User: What surface of the DUF5318 domain-containing protein from Actinomycetota does this minibinder cover?

Target sequence: MAFHPAIAAKDAAAGVGAVDYRLQRRRTLADLKAGKVAPSEVCDAHPELLRVARNCASPSATACPVCAVVGHLSVVHYVFGTRLPASGKLALSEEELDRYLRLTGEFSAYQVEVCSECGWNHLIRRIPLRP

Starting binder: MRERLIIRFARIFLSRRAYDFFLEFIRRGGSPSPRELLRQFRRRYPNLPVQRRKLRIQVEIYRDLRRNQ

Computed backbone of the complex, before any changes:
């Protein structure tokens, strides 16, 4: 599943779609395959993101697009909004994400995929979380 | 929405070079224009098209958040 079920339900209920970056992801991978982009430019996950991917994230059923191995890719969610602590919050579990979906206020979840093995990373969707 | 929150995400999402451009853009109140910012980035780093696309995404997110406030 590409999305947390509660996020998918929220997106459908809102009627205003998430911003989808998967076309840009496909373009980046095509450029990499064609040799137009260096691997080091796309496999550059920030160390904090790698730590989160290794310690907290659920593995994606999708293979890492660079390694071609299922189990190397993880999905994490960063949540921002007016009712969060000073700097926003990484949602580390489905339970944490569900709590933000129930809060009043305007939040957005940023769905990021990251490979803990090679450092591939890409923003997949921006999801408005509206009451 | 406070700019500090979007800057924290930008730190994770952007490479250092793109992040520095984004920070300056924010510090100057969204200046130069997004188009000019991306042109300056391409001139400085012509071999980093993926980082430029990430910078564009981040700038668009910033502008969307300001418009909806």

Expert: It covers a largely hydrophobic strand surface and a more polar region beside it. The binder's first helix lays Leu5, Phe9, Ile12 and Phe13 across target residues including Tyr78, Phe80, Tyr110, Val112 and Leu123. Its fourth helix pairs Arg53, Lys54 and Asp64 with the target's Asp31, Asp44 and Arg126, respectively.

All structures and effects here are computed, judged from how the predicted interface looks, with nothing measured in a lab. Each variant is compared with the baseline, the best design up to that point.

User: In what direction, if any, would the binder change Arg28→Ser move binding?

Expert: No direction; predicted binding stays about level. This position in the second helix has no lasting contact with the target as either residue, so the baseline keeps arginine.

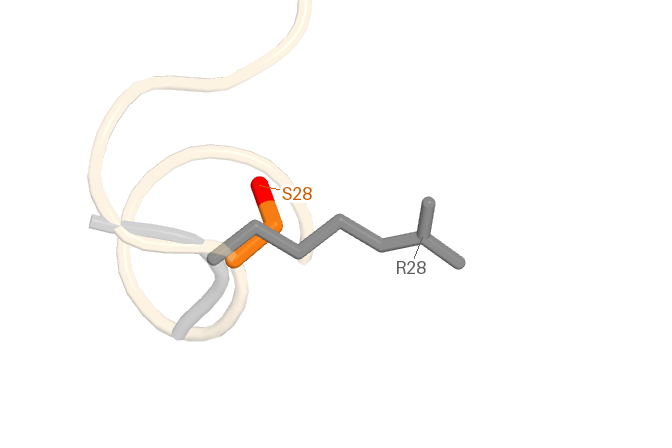
Arg28→Ser, with no target residue near enough to draw; close-ups show the old side chain in gray, the new in orange and target residues in blue. These views use one predicted model apiece and draw its polar contacts as dashes; some don't hold up in repeat predictions, and the text doesn't count them.

User: A basic question: what does Leu5→Ile + Arg53→His do to affinity?

Expert: It sharply reduces predicted affinity, and the variant cannot be placed reliably on the target. In the baseline, Leu5 rests against the target's Phe80, Ser87 and Gly88, while Arg53 bonds to its Thr28 and Asp31. Histidine is shorter and mostly neutral, and isoleucine branches close to the backbone, so either could be responsible.

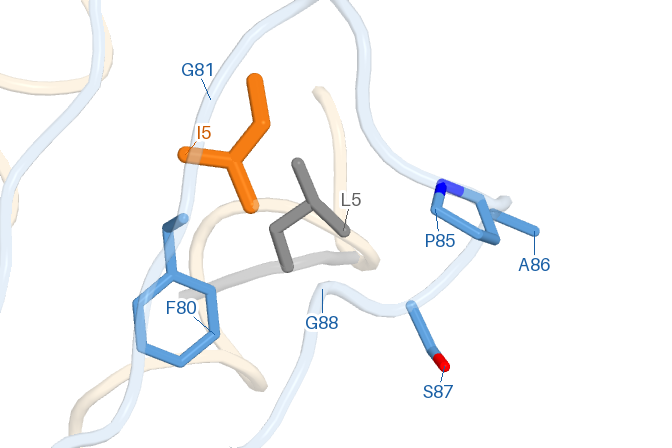
Leu5→Ile, overlaid on the earlier pose, near target Phe80, Ser87 and Gly88.

User: Does Leu5→Phe reduce the binder's affinity?

Expert: No, it raises predicted affinity and becomes the baseline. Phe5 keeps leucine's partners, reaches the target's Tyr78 and Tyr110, and forms a backbone hydrogen bond with its Ala86. The ring plausibly fills this aromatic patch more fully. Nearby, binder Phe9 trades target Phe80 for Leu123.

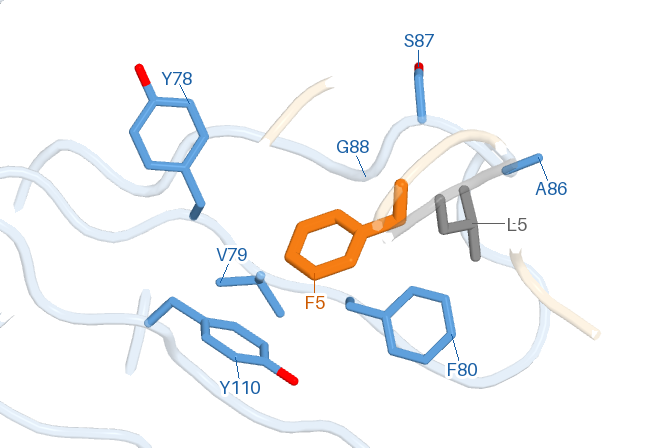
Leu5→Phe among target Tyr78, Phe80, Ala86, Ser87, Gly88 and Tyr110.

User: Which way would Phe13→Met + Ser15→His move binding?

Expert: Upward, by prediction, and both changes are carried forward. Met13 retains phenylalanine's contacts with the target's His122 and Leu123 and adds Val112, perhaps because a flexible chain settles in more closely. Loop position 15 only grazes target Asp44 before and after. The contacts point toward methionine, but its share is not isolated.

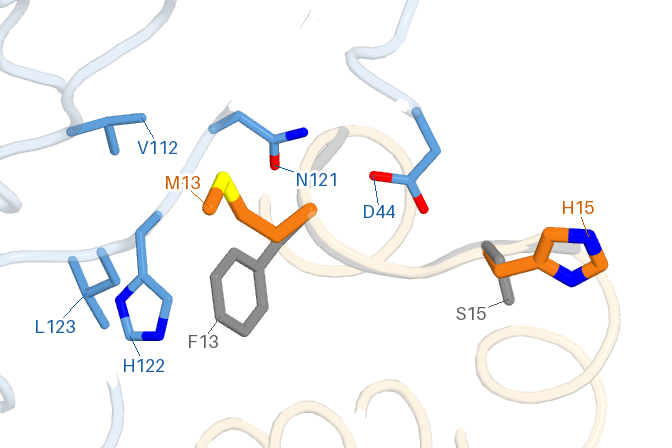
Phe13→Met + Ser15→His with target Asp44, Val112, His122 and Leu123.

User: What does Arg4→Gln do to affinity?

Expert: It leaves predicted affinity essentially alone. Both side chains lean on the target's Ala86 from the first helix, a contact that seems to need no charge. Arg4 stays.

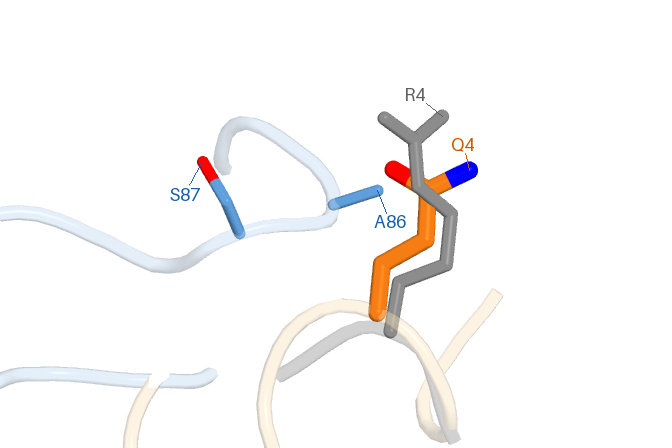
Arg4→Gln beside target Ala86 and Ser87.

User: Does Phe5→Tyr + Ile61→Val reduce affinity?

Expert: Yes, the predicted drop is large. Tyr5 touches the target's Phe80 and Ala86 but loses Tyr78, Ser87, Gly88, Tyr110 and the backbone hydrogen bond. The added hydroxyl may not fit where the ring sat. Val61, in the fourth helix, still meets target Tyr110, though its smaller size could also contribute.

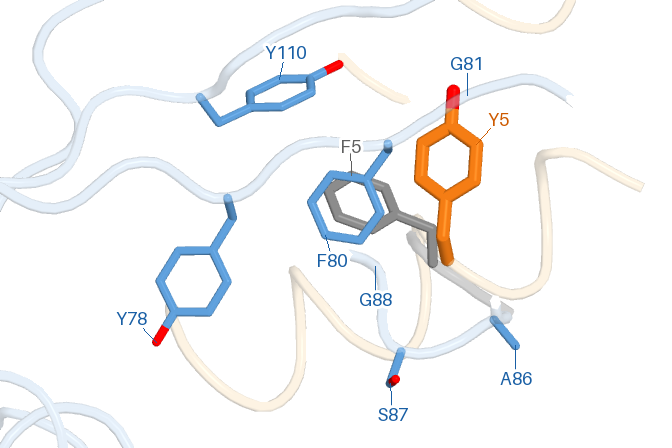
Phe5→Tyr near target Tyr78, Phe80, Ala86 and Tyr110.

User: In what direction would Arg53→Tyr + Ile61→Arg move binding?

Expert: Steeply downward in the prediction. Arg53 forms a salt bridge with the target's Asp31, despite the like charge of its Arg27 nearby, whereas Tyr53 finds no lasting partner. Arg61 still lies against target Tyr110 but brings charge to a hydrophobic contact. Both changes are plausible causes.

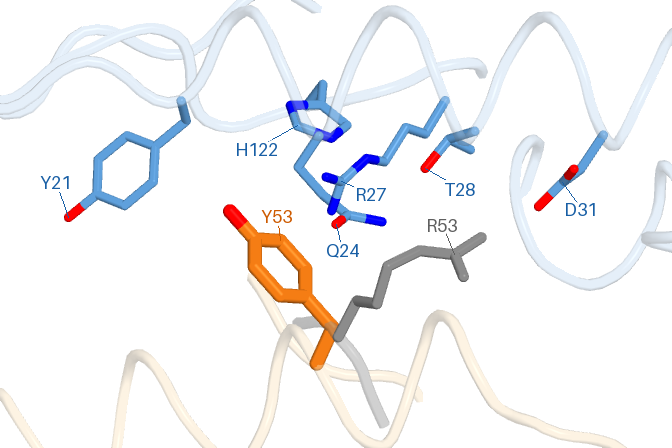
Arg53→Tyr facing target Gln24, Arg27, Thr28 and Asp31.

User: What does Phe9→Arg + Arg11→Ile do to affinity?

Expert: It greatly reduces predicted affinity, leaving no dependable binding pose. Phe9 sits among the target's Tyr78, Tyr110, Val112 and Leu123, where burying a charge would probably be costly. Arg11 merely brushes target His46 in this baseline, but its replacement cannot be cleared of blame.

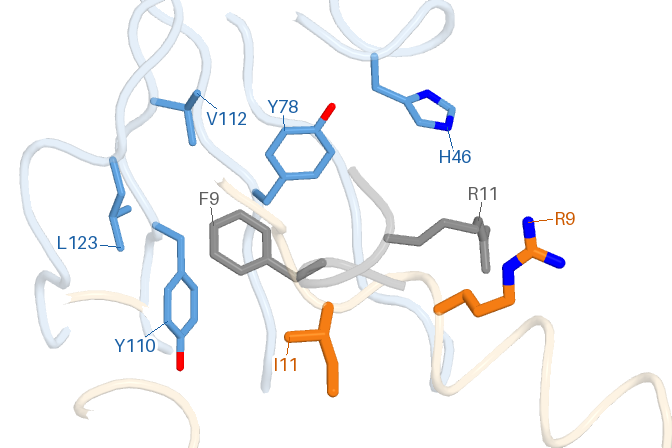
Phe9→Arg + Arg11→Ile, overlaid on the earlier pose, with target His46, Tyr78, Tyr110, Val112 and Leu123.

User: Does Met13→Val reduce affinity?

Expert: Yes, predicted affinity falls a long way. Methionine reaches the target's Val112, His122 and Leu123, while valine just skims its Asn121. Binder Phe5 also loses its backbone bond to target Ala86. Valine is hydrophobic too, so the likely problem is its short, branched shape, which also suits a helix less well.

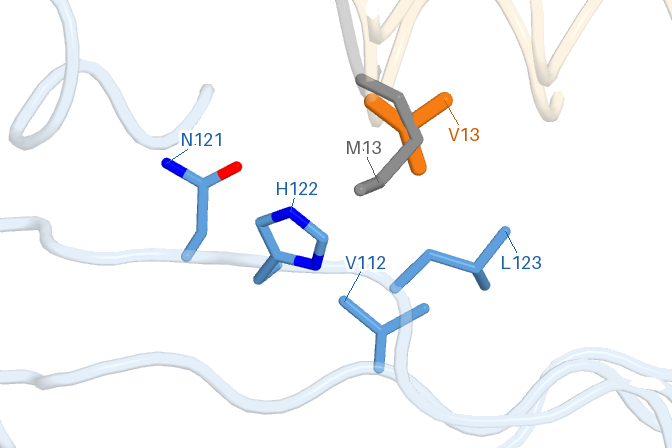
Met13→Val near target Val112, Asn121, His122 and Leu123.

User: Which way would Arg11→Lys move binding?

Expert: Neither way; the prediction hardly shifts. Lysine preserves the positive charge, the flexibility and the glancing contact with the target's His46. The baseline retains arginine.

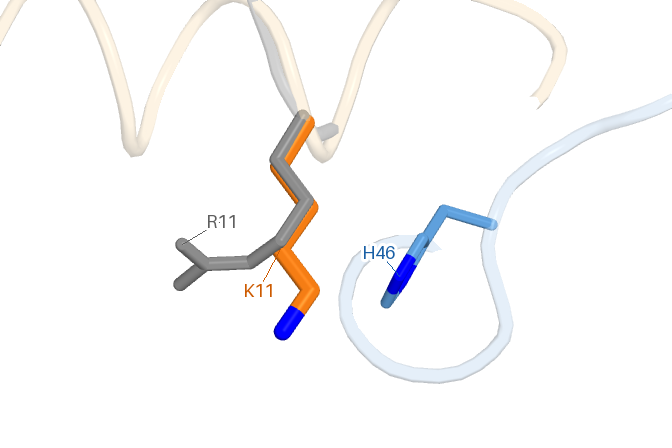
Arg11→Lys beside target His46.

User: What does Met13→Tyr + Leu65→Asp do to affinity?

Expert: It reduces predicted affinity. Tyr13 keeps the target's His122 and Leu123 and hydrogen-bonds to the Leu123 backbone, but loses Val112, which phenylalanine also misses. Asp65, in the fourth helix, gives up leucine's faint contact with target Tyr110. The new hydrogen bond apparently cannot offset the combined cost.

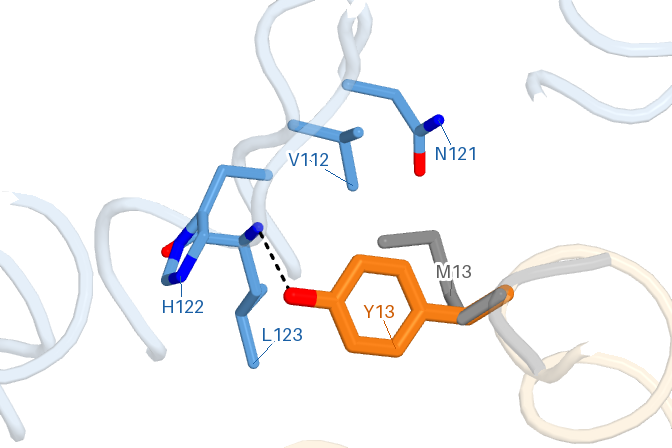
Met13→Tyr with target Val112, His122 and Leu123.

User: Does Asn47→Gly + Leu65→Arg reduce affinity?

Expert: No, it leaves predicted affinity about as is, and neither change is kept. Loop position 47 stays at the fringe of the target's Glu41. Arg65 gains contact with target Phe80, while binder Ile57 loses target Gln24, so gains and losses may cancel.

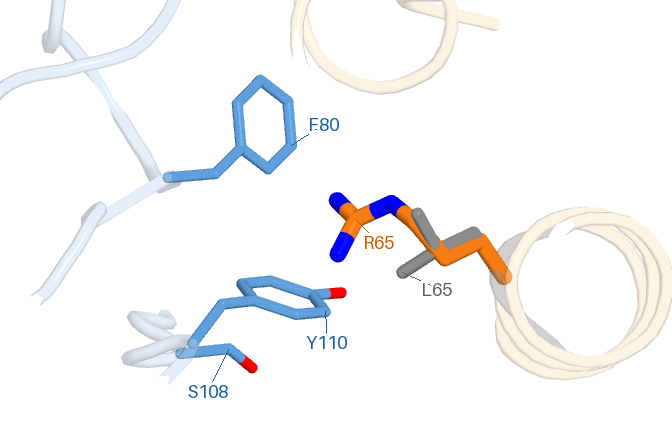
Leu65→Arg near target Phe80, Ser108 and Tyr110.

User: In what direction would Leu65→Ile move binding?

Expert: None to speak of in the prediction. Leucine grazes the target's Tyr110, and isoleucine grazes that and Phe80. The position seems too peripheral for this difference in shape to matter, and Leu65 remains.

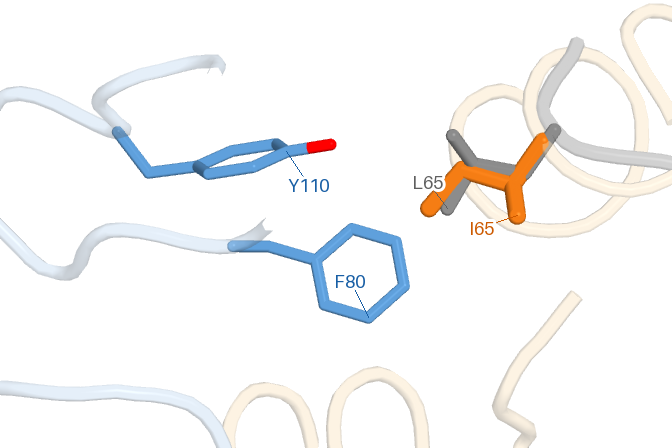
Leu65→Ile beside target Phe80 and Tyr110.

User: What does Arg11→Tyr do to affinity?

Expert: It reduces predicted affinity severely, and no trustworthy pose emerges. Arginine's slight contact with the target's His46 does not explain that. Since lysine is tolerated, and Arg11 pairs with target Glu48 in the starting design, a flexible positive side chain may matter here.

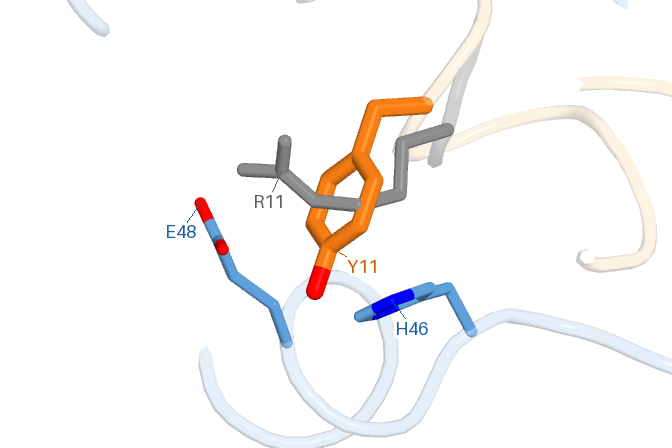
Arg11→Tyr near target His46 and Glu48.

User: Does Ile12→Asn + Leu48→Lys reduce affinity?

Expert: Yes, it is predicted to. Ile12 nestles against the target's Glu48, Leu49 and Tyr78, and polar asparagine keeps only Glu48. In the binder's loop, Lys48 turns leucine's contact with target Glu41 into a salt bridge, but binder Val50 and Gln51 lose their backbone hydrogen bonds to that glutamate. Either loss could outweigh the new charge pair.

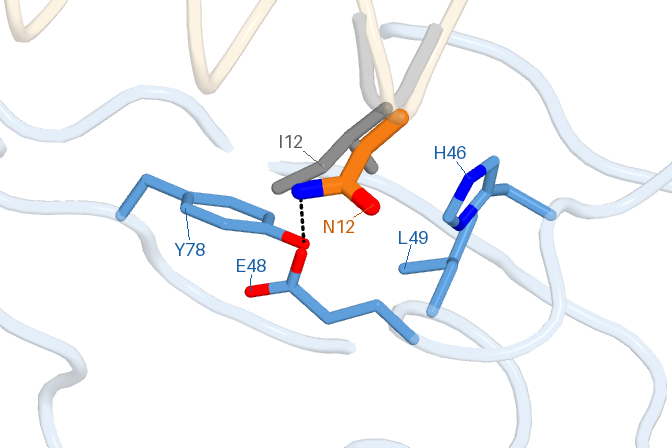
Ile12→Asn with target His46, Glu48, Leu49 and Tyr78.

User: Which way would Phe5→Ser + Ile12→Leu move binding?

Expert: Upward in the prediction, making this the baseline. Ser5 gives up much of the ring's reach but touches the target's Phe80 and Ala86 and hydrogen-bonds to the Ala86 backbone. Leu12 keeps isoleucine's partners and adds target His46. Binder Phe9 regains target Phe80 and binder Met1 reaches target Tyr110, although binder Arg8 loses its bonds to target Glu48 and Ser87. Neighbors may be filling the space the ring leaves, but neither change can be credited alone.

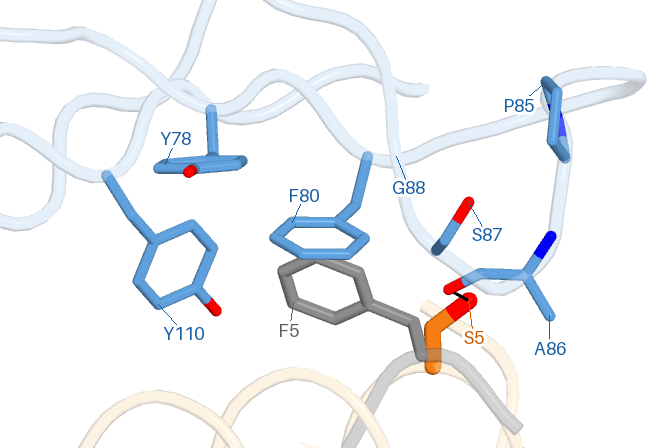
Phe5→Ser near target Tyr78, Phe80, Ala86 and Tyr110.

User: Which design comes out best overall?

Expert: That one, with a confidently modelled interface and far better predicted binding than the start. Relative to the starting binder, it carries Leu5→Ser + Ile12→Leu + Phe13→Met + Ser15→His.

Final binder: MRERSIIRFARLMLHRRAYDFFLEFIRRGGSPSPRELLRQFRRRYPNLPVQRRKLRIQVEIYRDLRRNQ

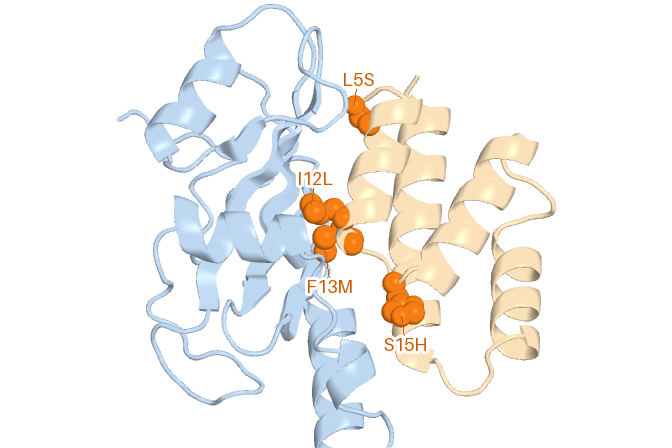
The final complex, with the target pale blue, the binder pale orange and side chains that differ from the start as orange spheres.

User: So what does this target want from a binder?

Expert: The predictions favor a hydrophobic face on the binder's first helix: Phe9 against target Phe80, Tyr110, Val112 and Leu123, Leu12 against target Leu49 and Tyr78, and a long, flexible Met13 reaching target Val112, His122 and Leu123. At binder position 5, phenylalanine does well, as does serine alongside Leu12, and both come with a hydrogen bond to the target's Ala86 backbone. Binder position 11 appears to prefer arginine or lysine.

On the fourth helix, the favored designs keep Val50 and Gln51 bonded to target Glu41, Ile61 against target Tyr110, and the salt bridges from Arg53, Lys54 and Asp64 to target Asp31, Asp44 and Arg126. Several of these residues are never varied, so their value is inferred from contacts alone. Binder positions 4, 28, 47 and 65 show some tolerance.

The clearest things to avoid in the binder are valine at 13 and tyrosine at 11. On evidence from paired changes only, the predictions also discourage charge at 9, a polar residue at 12, isoleucine or tyrosine at 5, and replacing Arg53 or Ile61.